The binder covers a patch of the competence-specific genes regulator from Gammaproteobacteria made up of an arginine-bearing strand and the hydrophobic loop that follows it. It also reaches the N-terminal helix and a later stretch presenting tyrosine, arginine and lysine.

Target sequence: MSDFSDFLREQFSHLGDVSVRRMFGGAGLFCDGLMFALVADEVVYLKVDDHNRAAFEEKELEPFVYQRKAQPVTLSYHRAPEEIFDDPDAARYWGRLALDAAVRGRKT

Starting antibody Fv: VH: EVQLVQSGAEVKKPGASVKVSCKASGYTITDYDTHWVRQAPGQGLEWIGGIYLLIDLIKYRQKFQGRVTMTADTSTSTVYMELSSLRSEDTAVYYCARNSMIESGTYSNELLGVWGQGTLVTVSS VL: DVQVTQSPSSLSASVGDRVTITCRSSQSLLDKFGHYLLSWYLHKPGKAPQLLIYEASNRLSGVPDRFSGSGSGTDFTLTISSLQPEDFATYYCMQDRKKPYTFGQGTKVEIK

Predicted starting complex, target first:
């Protein structure tokens, strides 16, 4: 059985040096110190901003939402399309969309 | 040196609130999870909740929902836990703890490896 | 909630003894990354808890070799191969597979 973290690194390896960090029973995917993906409840979510949101909405990819004090909180991460797991070209395309959003959101 | 230093002991009356601080040094608090754990006299350890500031993710144990608030001040590197509507059964030592990441290849693990010294909160009439 | 139950609740042992503490979870602690999300902590009065073992069997750097962890699925064990005077403490297991994170009830180890 392959390690899921090795699988995710390989699928997004065209972005650069990808690492996986566990947090809150899930994980974050980082490239050059920037978090571009979130893994929660075994679902991969990709970073979204105003520039790439339309691509995610076109495919009806829902955002990550969790409850805080009985109020929903929406994070700027949307479900990745399932094709990223079977199609390296899809993983490259969607991964780049997410990393570009993370780069645009970076404070310098 | 990574370190968590908590505010001092508090004595409160039932119905009051307490706000415990946890000042971090040696790291950037937005890069890690911070958790709060308590131990009442004669009892075991109990997880209260946690906060990950980078993505504004906060989770509280359900029994504390509505009474607990976790916040942070990045300019002072301090995480806070406030517990309201105090009862005598809230008498406990309260700890803050940070995850420690241990990298194995490209995987790093979430652990409660760095702890504050604890803050005794006593709730009595 | 995931329940974790430790046994025994307390024990007395002499320096040099082998000590075994068990932790049983109400459901599997295996995650998608292939790790058992159970850790072991040492806690002495007046001090903060100290992490010993993570992911069931991995010893944290700086923790003496006499501490070892084992187990899979729902059944886990902490072993102290040769008890030392500084090992007098209460030991807790904790699961972090599902929120809320939960601790065992603790095992108090007393040195004769």
């Amino acid at each position: 059985m392959s390690d899921f973290s090795d699988f995710l690194r390989e699928q997004f390896s065209h972005l650069g040096d990808v690492s996986v960090r566990r947090m809150f029973g899930g994980a974050g995917l980082f490239c050059d110190g920037l978090m571009f993906a979130l893994v929660a409840d075994e679902v991969v979510y990709l970073k979204v901003d105003d520039h790439n949101r339309a691509a995610f909405e076109e495919k009806e990819l829902e955002p990550f939402v969790y409850q805080r004090k009985a109020q929903p909180v929406t994070l700027s991460y949307h479900r990745a399309p399932e094709e990223i797991f079977d199609d390296p070209d899809a993983a490259r395309y969607w991964g780049r969309l997410a990393l570009d959003a993370a780069v645009r959101g970076r404070k310098t | 040196e990574v370190q968590l230093v908590q505010s001092g002991a508090e004595v409160k009356k039932p119905g009051a609130s307490v706000k415990v601080s946890c000042k971090a040094s040696g790291y950037t608090i937005t890069d890690y999870d911070t958790h709060w754990v308590r131990q009442a006299p004669g009892q075991g350890l109990e997880w209260i909740g946690g906060i990950y500031l980078l993505i504004d993710l906060i989770k509280y144990r359900q029994k504390f929902q509505g009474r607990v608030t976790m916040t942070a001040d990045t300019s002072t590197s301090t995480v806070y836990m406030e517990l309201s509507s105090l009862r005598s059964e809230d008498t406990a030592v309260y700890y803050c703890a940070r995850n420690s990441m241990i990298e194995s290849g490209t995987y790093s693990n979430e652990l409660l490896g760095v702890w504050g010294q604890g803050t005794l909160v006593t709730v009595s009439s | 909630d995931v329940q974790v139950t430790q046994s025994p609740s307390s024990l007395s042992a002499s320096v040099g003894d082998r000590v075994t503490i068990t932790c049983r979870s109400s459901q599997s602690l295996l995650d998608k990354f292939g790790h058992y999300l159970l850790s072991w902590y040492l806690h002495k009065p007046g001090k903060a808890p100290q992490l010993l073992i993570y992911e069931a069997s991995n010893r944290l750097s700086g923790v003496p070799d006499r501490f070892s962890g084992s187990g899979s699925g729902t059944d886990f064990t902490l072993t102290i191969s040769s008890l030392q005077p500084e090992d007098f403490a209460t030991y807790y297991c904790m699961q972090d597979r599902k929120k809320p994170y939960t601790f065992g009830q603790g095992t108090k180890v007393e040195i004769k």

Both the structures and the effects of each replacement are computed predictions, not measurements. Binder residues are marked VH or VL, and unmarked ones belong to the target. Numbering runs sequentially along each chain, without an antibody scheme. Each variant is made from and compared with the best design so far, called the reference.

## Variant 1: VH 55 and 110

VH Ile55 to Met is paired with VH Glu110 to Asp. The isoleucine sits against Met23, Met35, Leu75 and Tyr77, while the glutamate touches Arg22 and Met23 and hydrogen-bonds to the latter's backbone.

Predicted affinity falls sharply, and no reliable pose remains. A poorer hydrophobic fit or the shorter acid could be responsible.

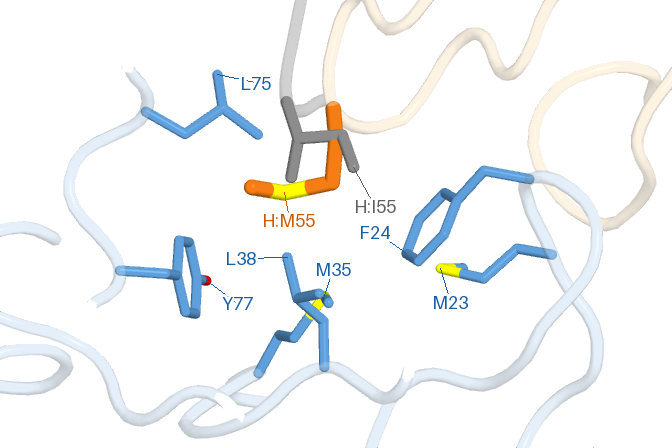
VH Ile55 to Met near Met23, Met35 and Tyr77, with the old side chain gray, the new one orange and target residues blue. Dashes in these pictures mark polar contacts in a single prediction; the text goes by what most predictions agree on, which may be fewer bonds.

## Variant 2: VH 58

VH Ile58 to Val trims a CDR-H2 residue that rests on Arg68 and hydrogen-bonds through its backbone to Tyr66.

Predicted affinity falls. The pose is too uncertain to interpret, though the missing carbon may have helped cover Arg68.

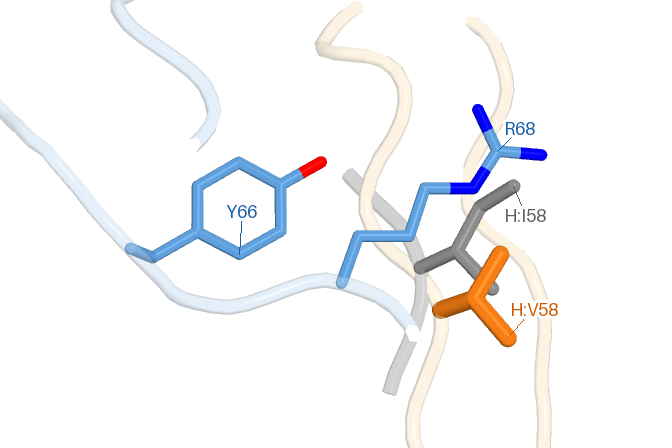
VH Ile58 to Val beside Tyr66 and Arg68.

## Variant 3: VH 107

In CDR-H3, VH Tyr107 to Gln removes a ring lying against Val20 and Arg22.

Predicted affinity hardly moves. Glutamine only grazes those residues, so the ring may be dispensable, or a new salt bridge from VL Asp31 to Arg22 may compensate.

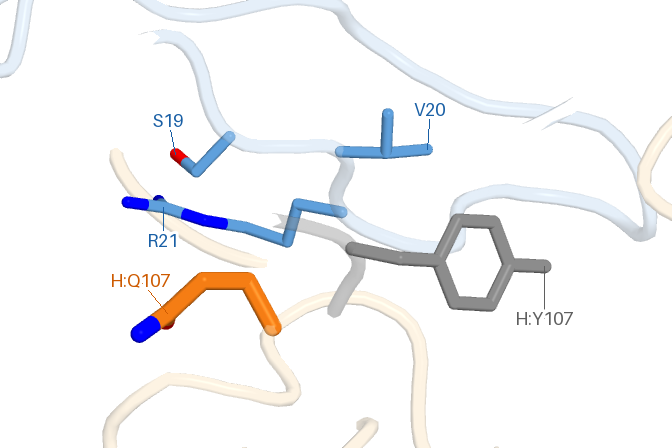
VH Tyr107 to Gln near Val20 and Arg21, with the old binder overlaid on the new pose.

## Variant 4: VH 106

VH Thr106 to Gly deletes a side chain at a position that touches and hydrogen-bonds to Arg9 and pairs backbone to backbone with Val20.

Predicted affinity rises, making this the reference. Glycine keeps only the Val20 bond. Perhaps threonine's beta-branch hinders the local fit, since the contacts alone do not explain the gain.

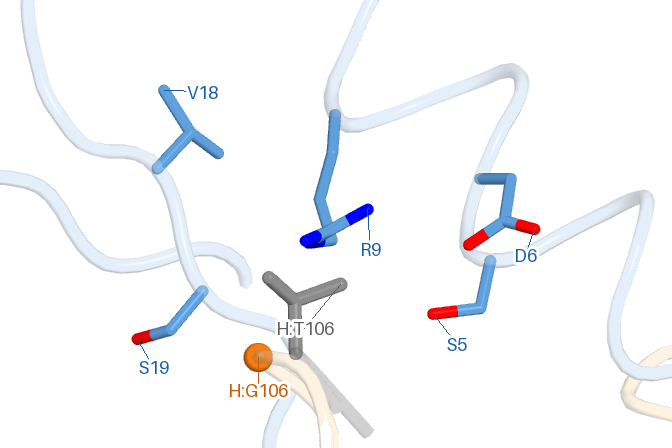
VH Thr106 to Gly near Arg9, Val18 and Ser19.

## Variant 5: VH 33 and VL 33

VH Asp33 to Trp comes with VL Phe33 to Val. The aspartate meets Phe24 and hydrogen-bonds to its backbone, and the phenylalanine nestles among Phe4, Ser5, Val20 and Ala27.

There is a large fall in predicted affinity, with no dependable pose. Crowding at Phe24 and loss of the VL ring's packing are both plausible causes.

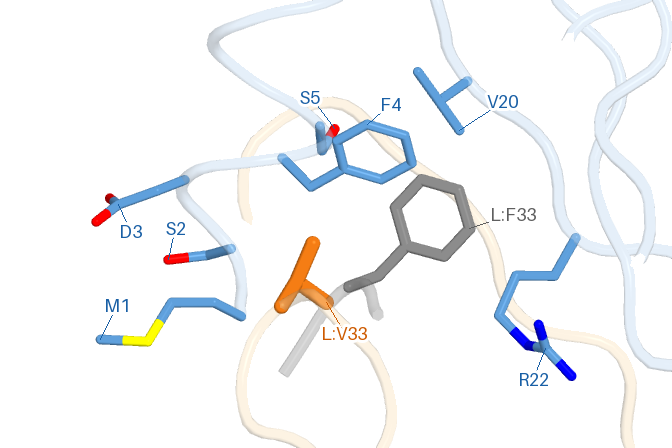
VL Phe33 to Val near Phe4, Ser5 and Val20, with the variant overlaid on the earlier pose.

## Variant 6: VL 99

VL Lys99 to Thr shortens a CDR-L3 residue that contacts Phe24 and hydrogen-bonds to its backbone.

Predicted affinity rises steeply, and the replacement is carried forward. Threonine still touches Phe24 but lacks the bond, while elsewhere VH Gln65 gains bonds to the backbones of Lys69 and Ala70. A compact, neutral side chain may suit this hydrophobic loop better, especially with target arginines nearby.

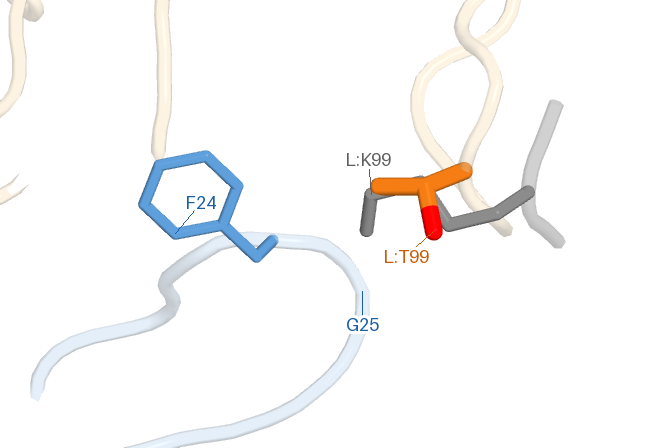
VL Lys99 to Thr beside Phe24 and Gly25.

## Variant 7: VH 109 and VL 32

This variant combines VH Asn109 to Pro with VL Lys32 to Ile. The asparagine has no consistent target contact, and the lysine forms a salt bridge with Glu42.

Predicted affinity rises, so both join the reference. Isoleucine gives up the bridge but lies against Phe4 and Glu42, and proline brushes Arg22. Added hydrophobic contact or a stiffer CDR-H3 could explain the gain, and neither is tested alone.

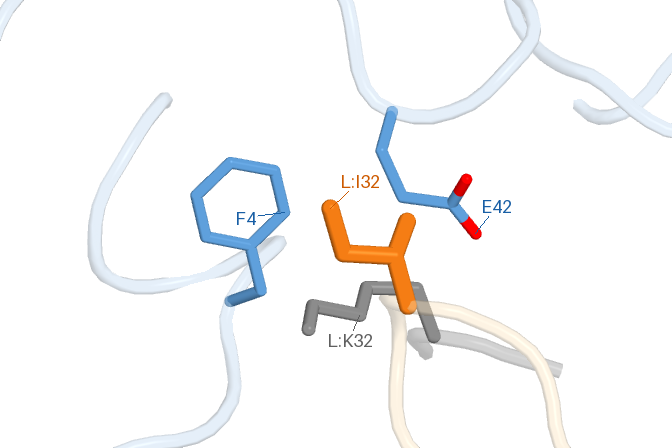
VL Lys32 to Ile beside Phe4 and Glu42.

## Variant 8: VH 57 and 58

VH Leu57 to Asp accompanies VH Ile58 to Val. The leucine touches Phe24 and Tyr66, and the isoleucine has its Tyr66 bond and Arg68 contact.

The pair lowers predicted affinity. Aspartate still meets Phe24 and hydrogen-bonds to Tyr66, but valine scarcely reaches the target, and several VH framework contacts with Lys69 disappear. Valine is unfavorable by itself in variant 2, so the aspartate's share is unclear.

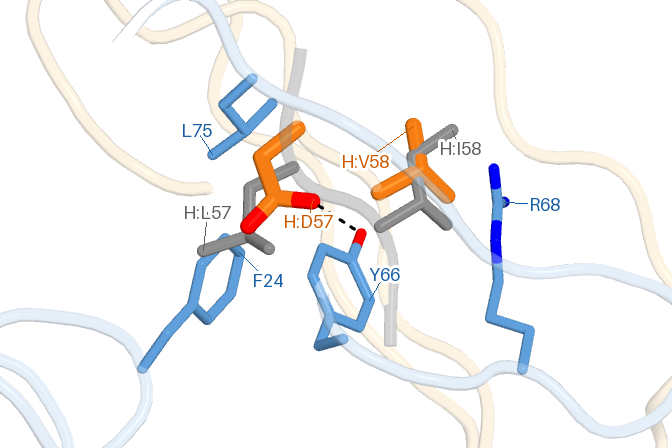
VH Leu57 to Asp and VH Ile58 to Val near Phe24, Tyr66 and Arg68.

## Variant 9: VL 37

VL Leu37 to Thr alters a CDR-L1 residue that only skims Arg22 in the reference.

Predicted affinity stays level. Threonine is just as marginal, suggesting that this side chain matters little, although VL Asp96 gains a salt bridge to Arg22.

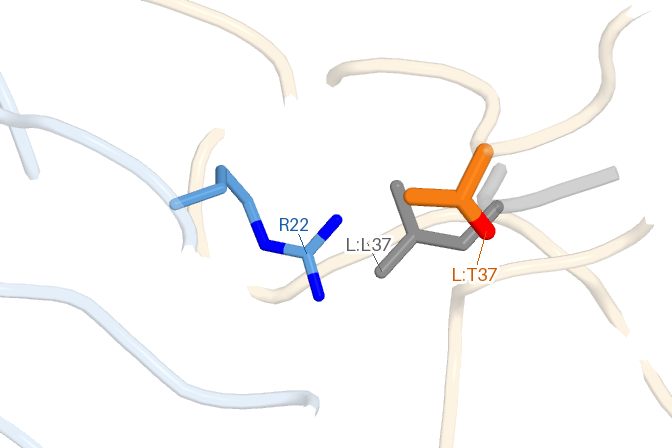
VL Leu37 to Thr beside Arg22.

## Variant 10: VH 58 and 99

VH Ile58 to Trp and VH Asn99 to Trp introduce two large rings. The isoleucine engages Tyr66 and Arg68, whereas the asparagine hardly reaches Arg22.

Predicted affinity drops a long way. VH Trp58 keeps both contacts and VH Trp99 finds no steady partner, while VH Lys59 loses Tyr66 and two framework bonds to Lys69 vanish. Bulk at either site may displace its neighbors.

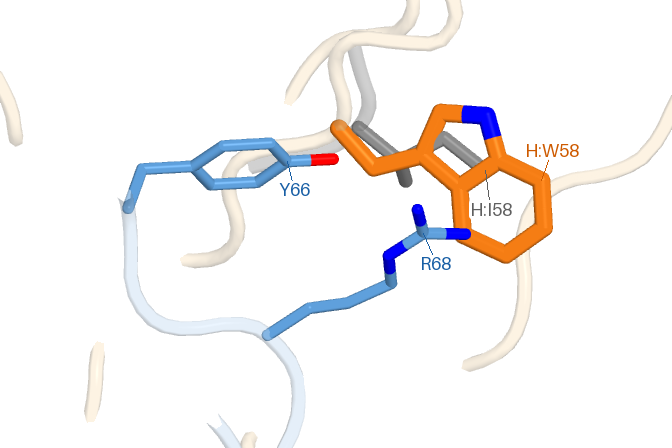
VH Ile58 to Trp beside Tyr66 and Arg68.

## Variant 11: VH 106

VH Gly106 to Trp puts a large side chain where the only contact is the backbone pairing with Val20.

Predicted affinity is essentially unchanged. Tryptophan preserves the pairing and leans on Arg9, while VH Gly105 loses its bond to that arginine. There appears to be room here, so smallness alone is unlikely to explain glycine's advantage over threonine.

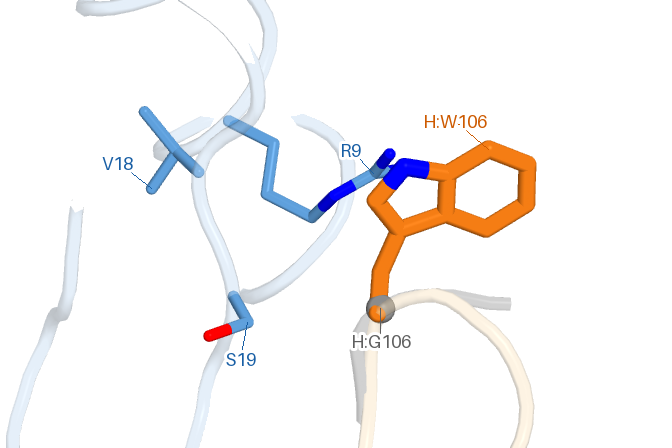
VH Gly106 to Trp near Arg9, Val18 and Ser19.

## Variant 12: VH 56

VH Asp56 to Glu lengthens a residue that salt-bridges Arg68 and hydrogen-bonds through its backbone to Tyr66 and Arg68.

No clear shift in predicted affinity follows. Only the backbone bond to Arg68 survives, which suggests that the salt bridge contributes little.

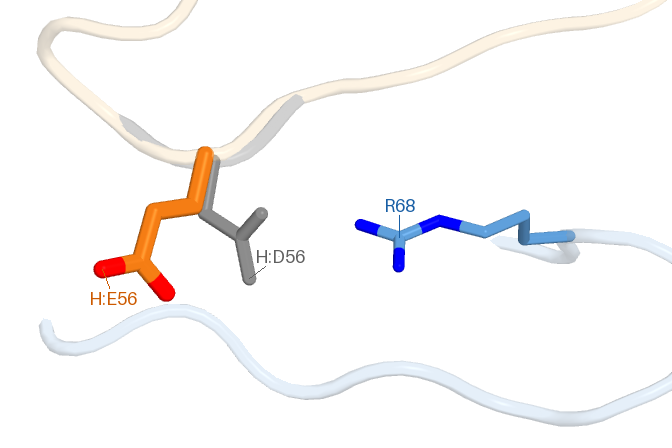
VH Asp56 to Glu beside Arg68.

## Variant 13: VH 51

VH Ile51 to Trp enlarges a CDR-H2 residue in glancing contact with Phe24.

Predicted affinity holds steady. Tryptophan touches Phe24 just as lightly, so its extra surface probably goes unused.

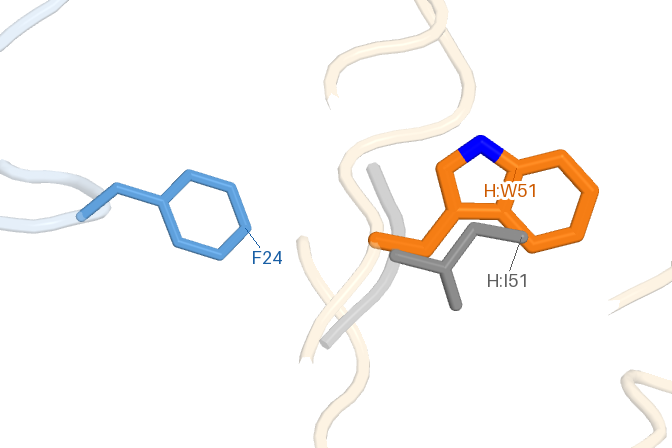
VH Ile51 to Trp near Phe24.

## Variant 14: VH 106

VH Gly106 to Lys adds a positive charge at the position paired with the Val20 backbone.

The variant matches the reference in predicted affinity. Lysine keeps the pairing and lies against Arg9 despite their like charges, and VH Gly105 again loses its bond. Glycine, tryptophan and lysine all lack a beta-branch, consistent with threonine's shape being the drawback.

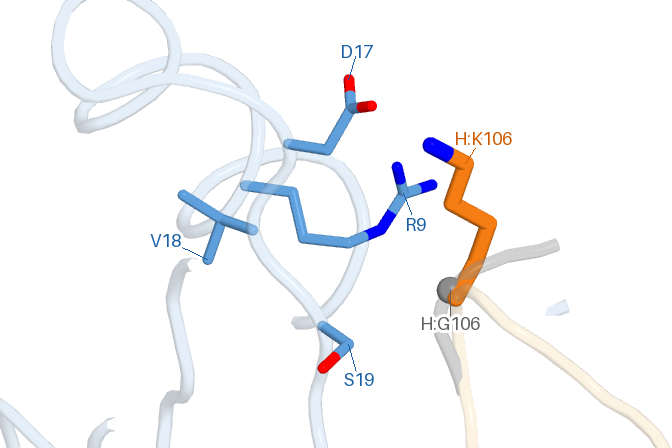
VH Gly106 to Lys near Arg9, Asp17 and Val18.

## Variant 15: VL 31

VL Asp31 to Tyr replaces a CDR-L1 acid that salt-bridges Arg22.

Predicted affinity is about the same. The ring settles against Arg22 and Gly26, and VL Asp96 takes up a salt bridge with Arg22, possibly offsetting the loss.

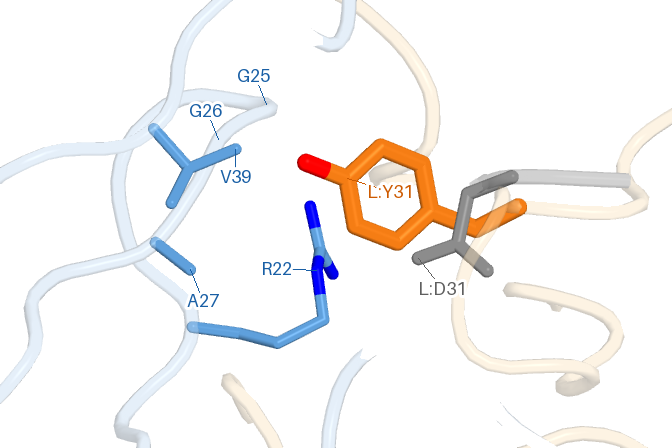
VL Asp31 to Tyr near Arg22, Gly25 and Gly26.

## Variant 16: VH 52 and VL 33

VH Tyr52 to Phe is combined with VL Phe33 to His. The tyrosine covers Met23 and Phe24, while the original phenylalanine contacts Phe4, Ser5, Val20, Arg22, Ala27 and Val39.

Together they leave predicted affinity roughly where it is. VH Phe52 retains both contacts, so the hydroxyl seems unnecessary. VL His33 touches only Phe4 and Ser5, but a new bond to the Ser5 backbone may make up the difference.

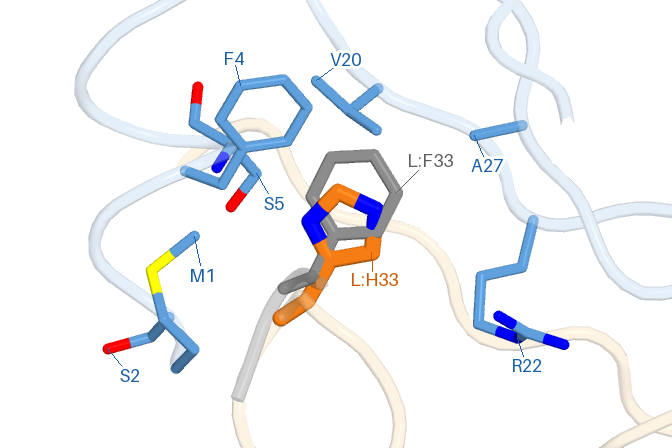
VL Phe33 to His near Phe4, Ser5 and Val20.

## The best design and what the predictions favor

The best design carries VH Thr106 to Gly, VH Asn109 to Pro, VL Lys32 to Ile and VL Lys99 to Thr. Its predicted affinity is far above the starting design's, and its interface is modelled with confidence.

Final sequence: VH: EVQLVQSGAEVKKPGASVKVSCKASGYTITDYDTHWVRQAPGQGLEWIGGIYLLIDLIKYRQKFQGRVTMTADTSTSTVYMELSSLRSEDTAVYYCARNSMIESGGYSPELLGVWGQGTLVTVSS VL: DVQVTQSPSSLSASVGDRVTITCRSSQSLLDIFGHYLLSWYLHKPGKAPQLLIYEASNRLSGVPDRFSGSGSGTDFTLTISSLQPEDFATYYCMQDRKTPYTFGQGTKVEIK

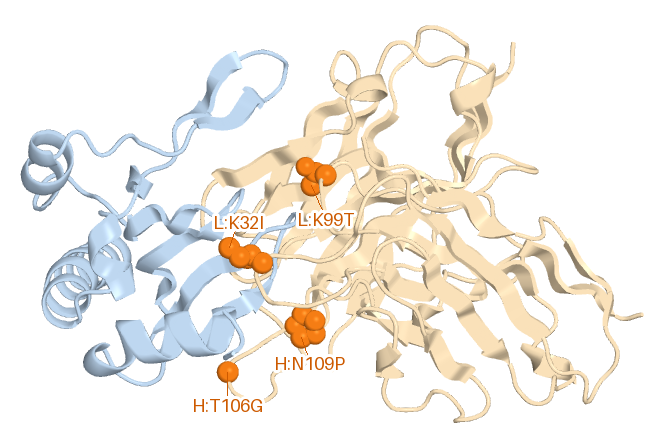
The final complex, with the target pale blue, the binder pale orange and side chains that differ from the start as orange spheres.

The predictions favor a binder that surrounds Phe24, here with residues including VH Tyr52, VH Leu57 and VL Tyr101. At VL 99, small, neutral threonine is much preferred to lysine. CDR-H3 pairs with the target strand at Val20 and Arg22 through the backbones of VH 106 and 108, and VH 106 accepts very different side chains, though threonine fares less well.

On the flanks, they favor keeping isoleucine at VH 55 against Met35 and Tyr77 and, with firmer evidence, at VH 58 against Arg68. Near Phe4, they lean toward a ring at VL 33 and a hydrophobic residue at VL 32, the latter tested only alongside proline at VH 109. Individual salt bridges appear replaceable.

The changes to avoid are valine at VH 58, with or without aspartate at VH 57, and the costliest pairs: VH Met55 with VH Asp110, VH Trp33 with VL Val33, and tryptophans at both VH 58 and VH 99.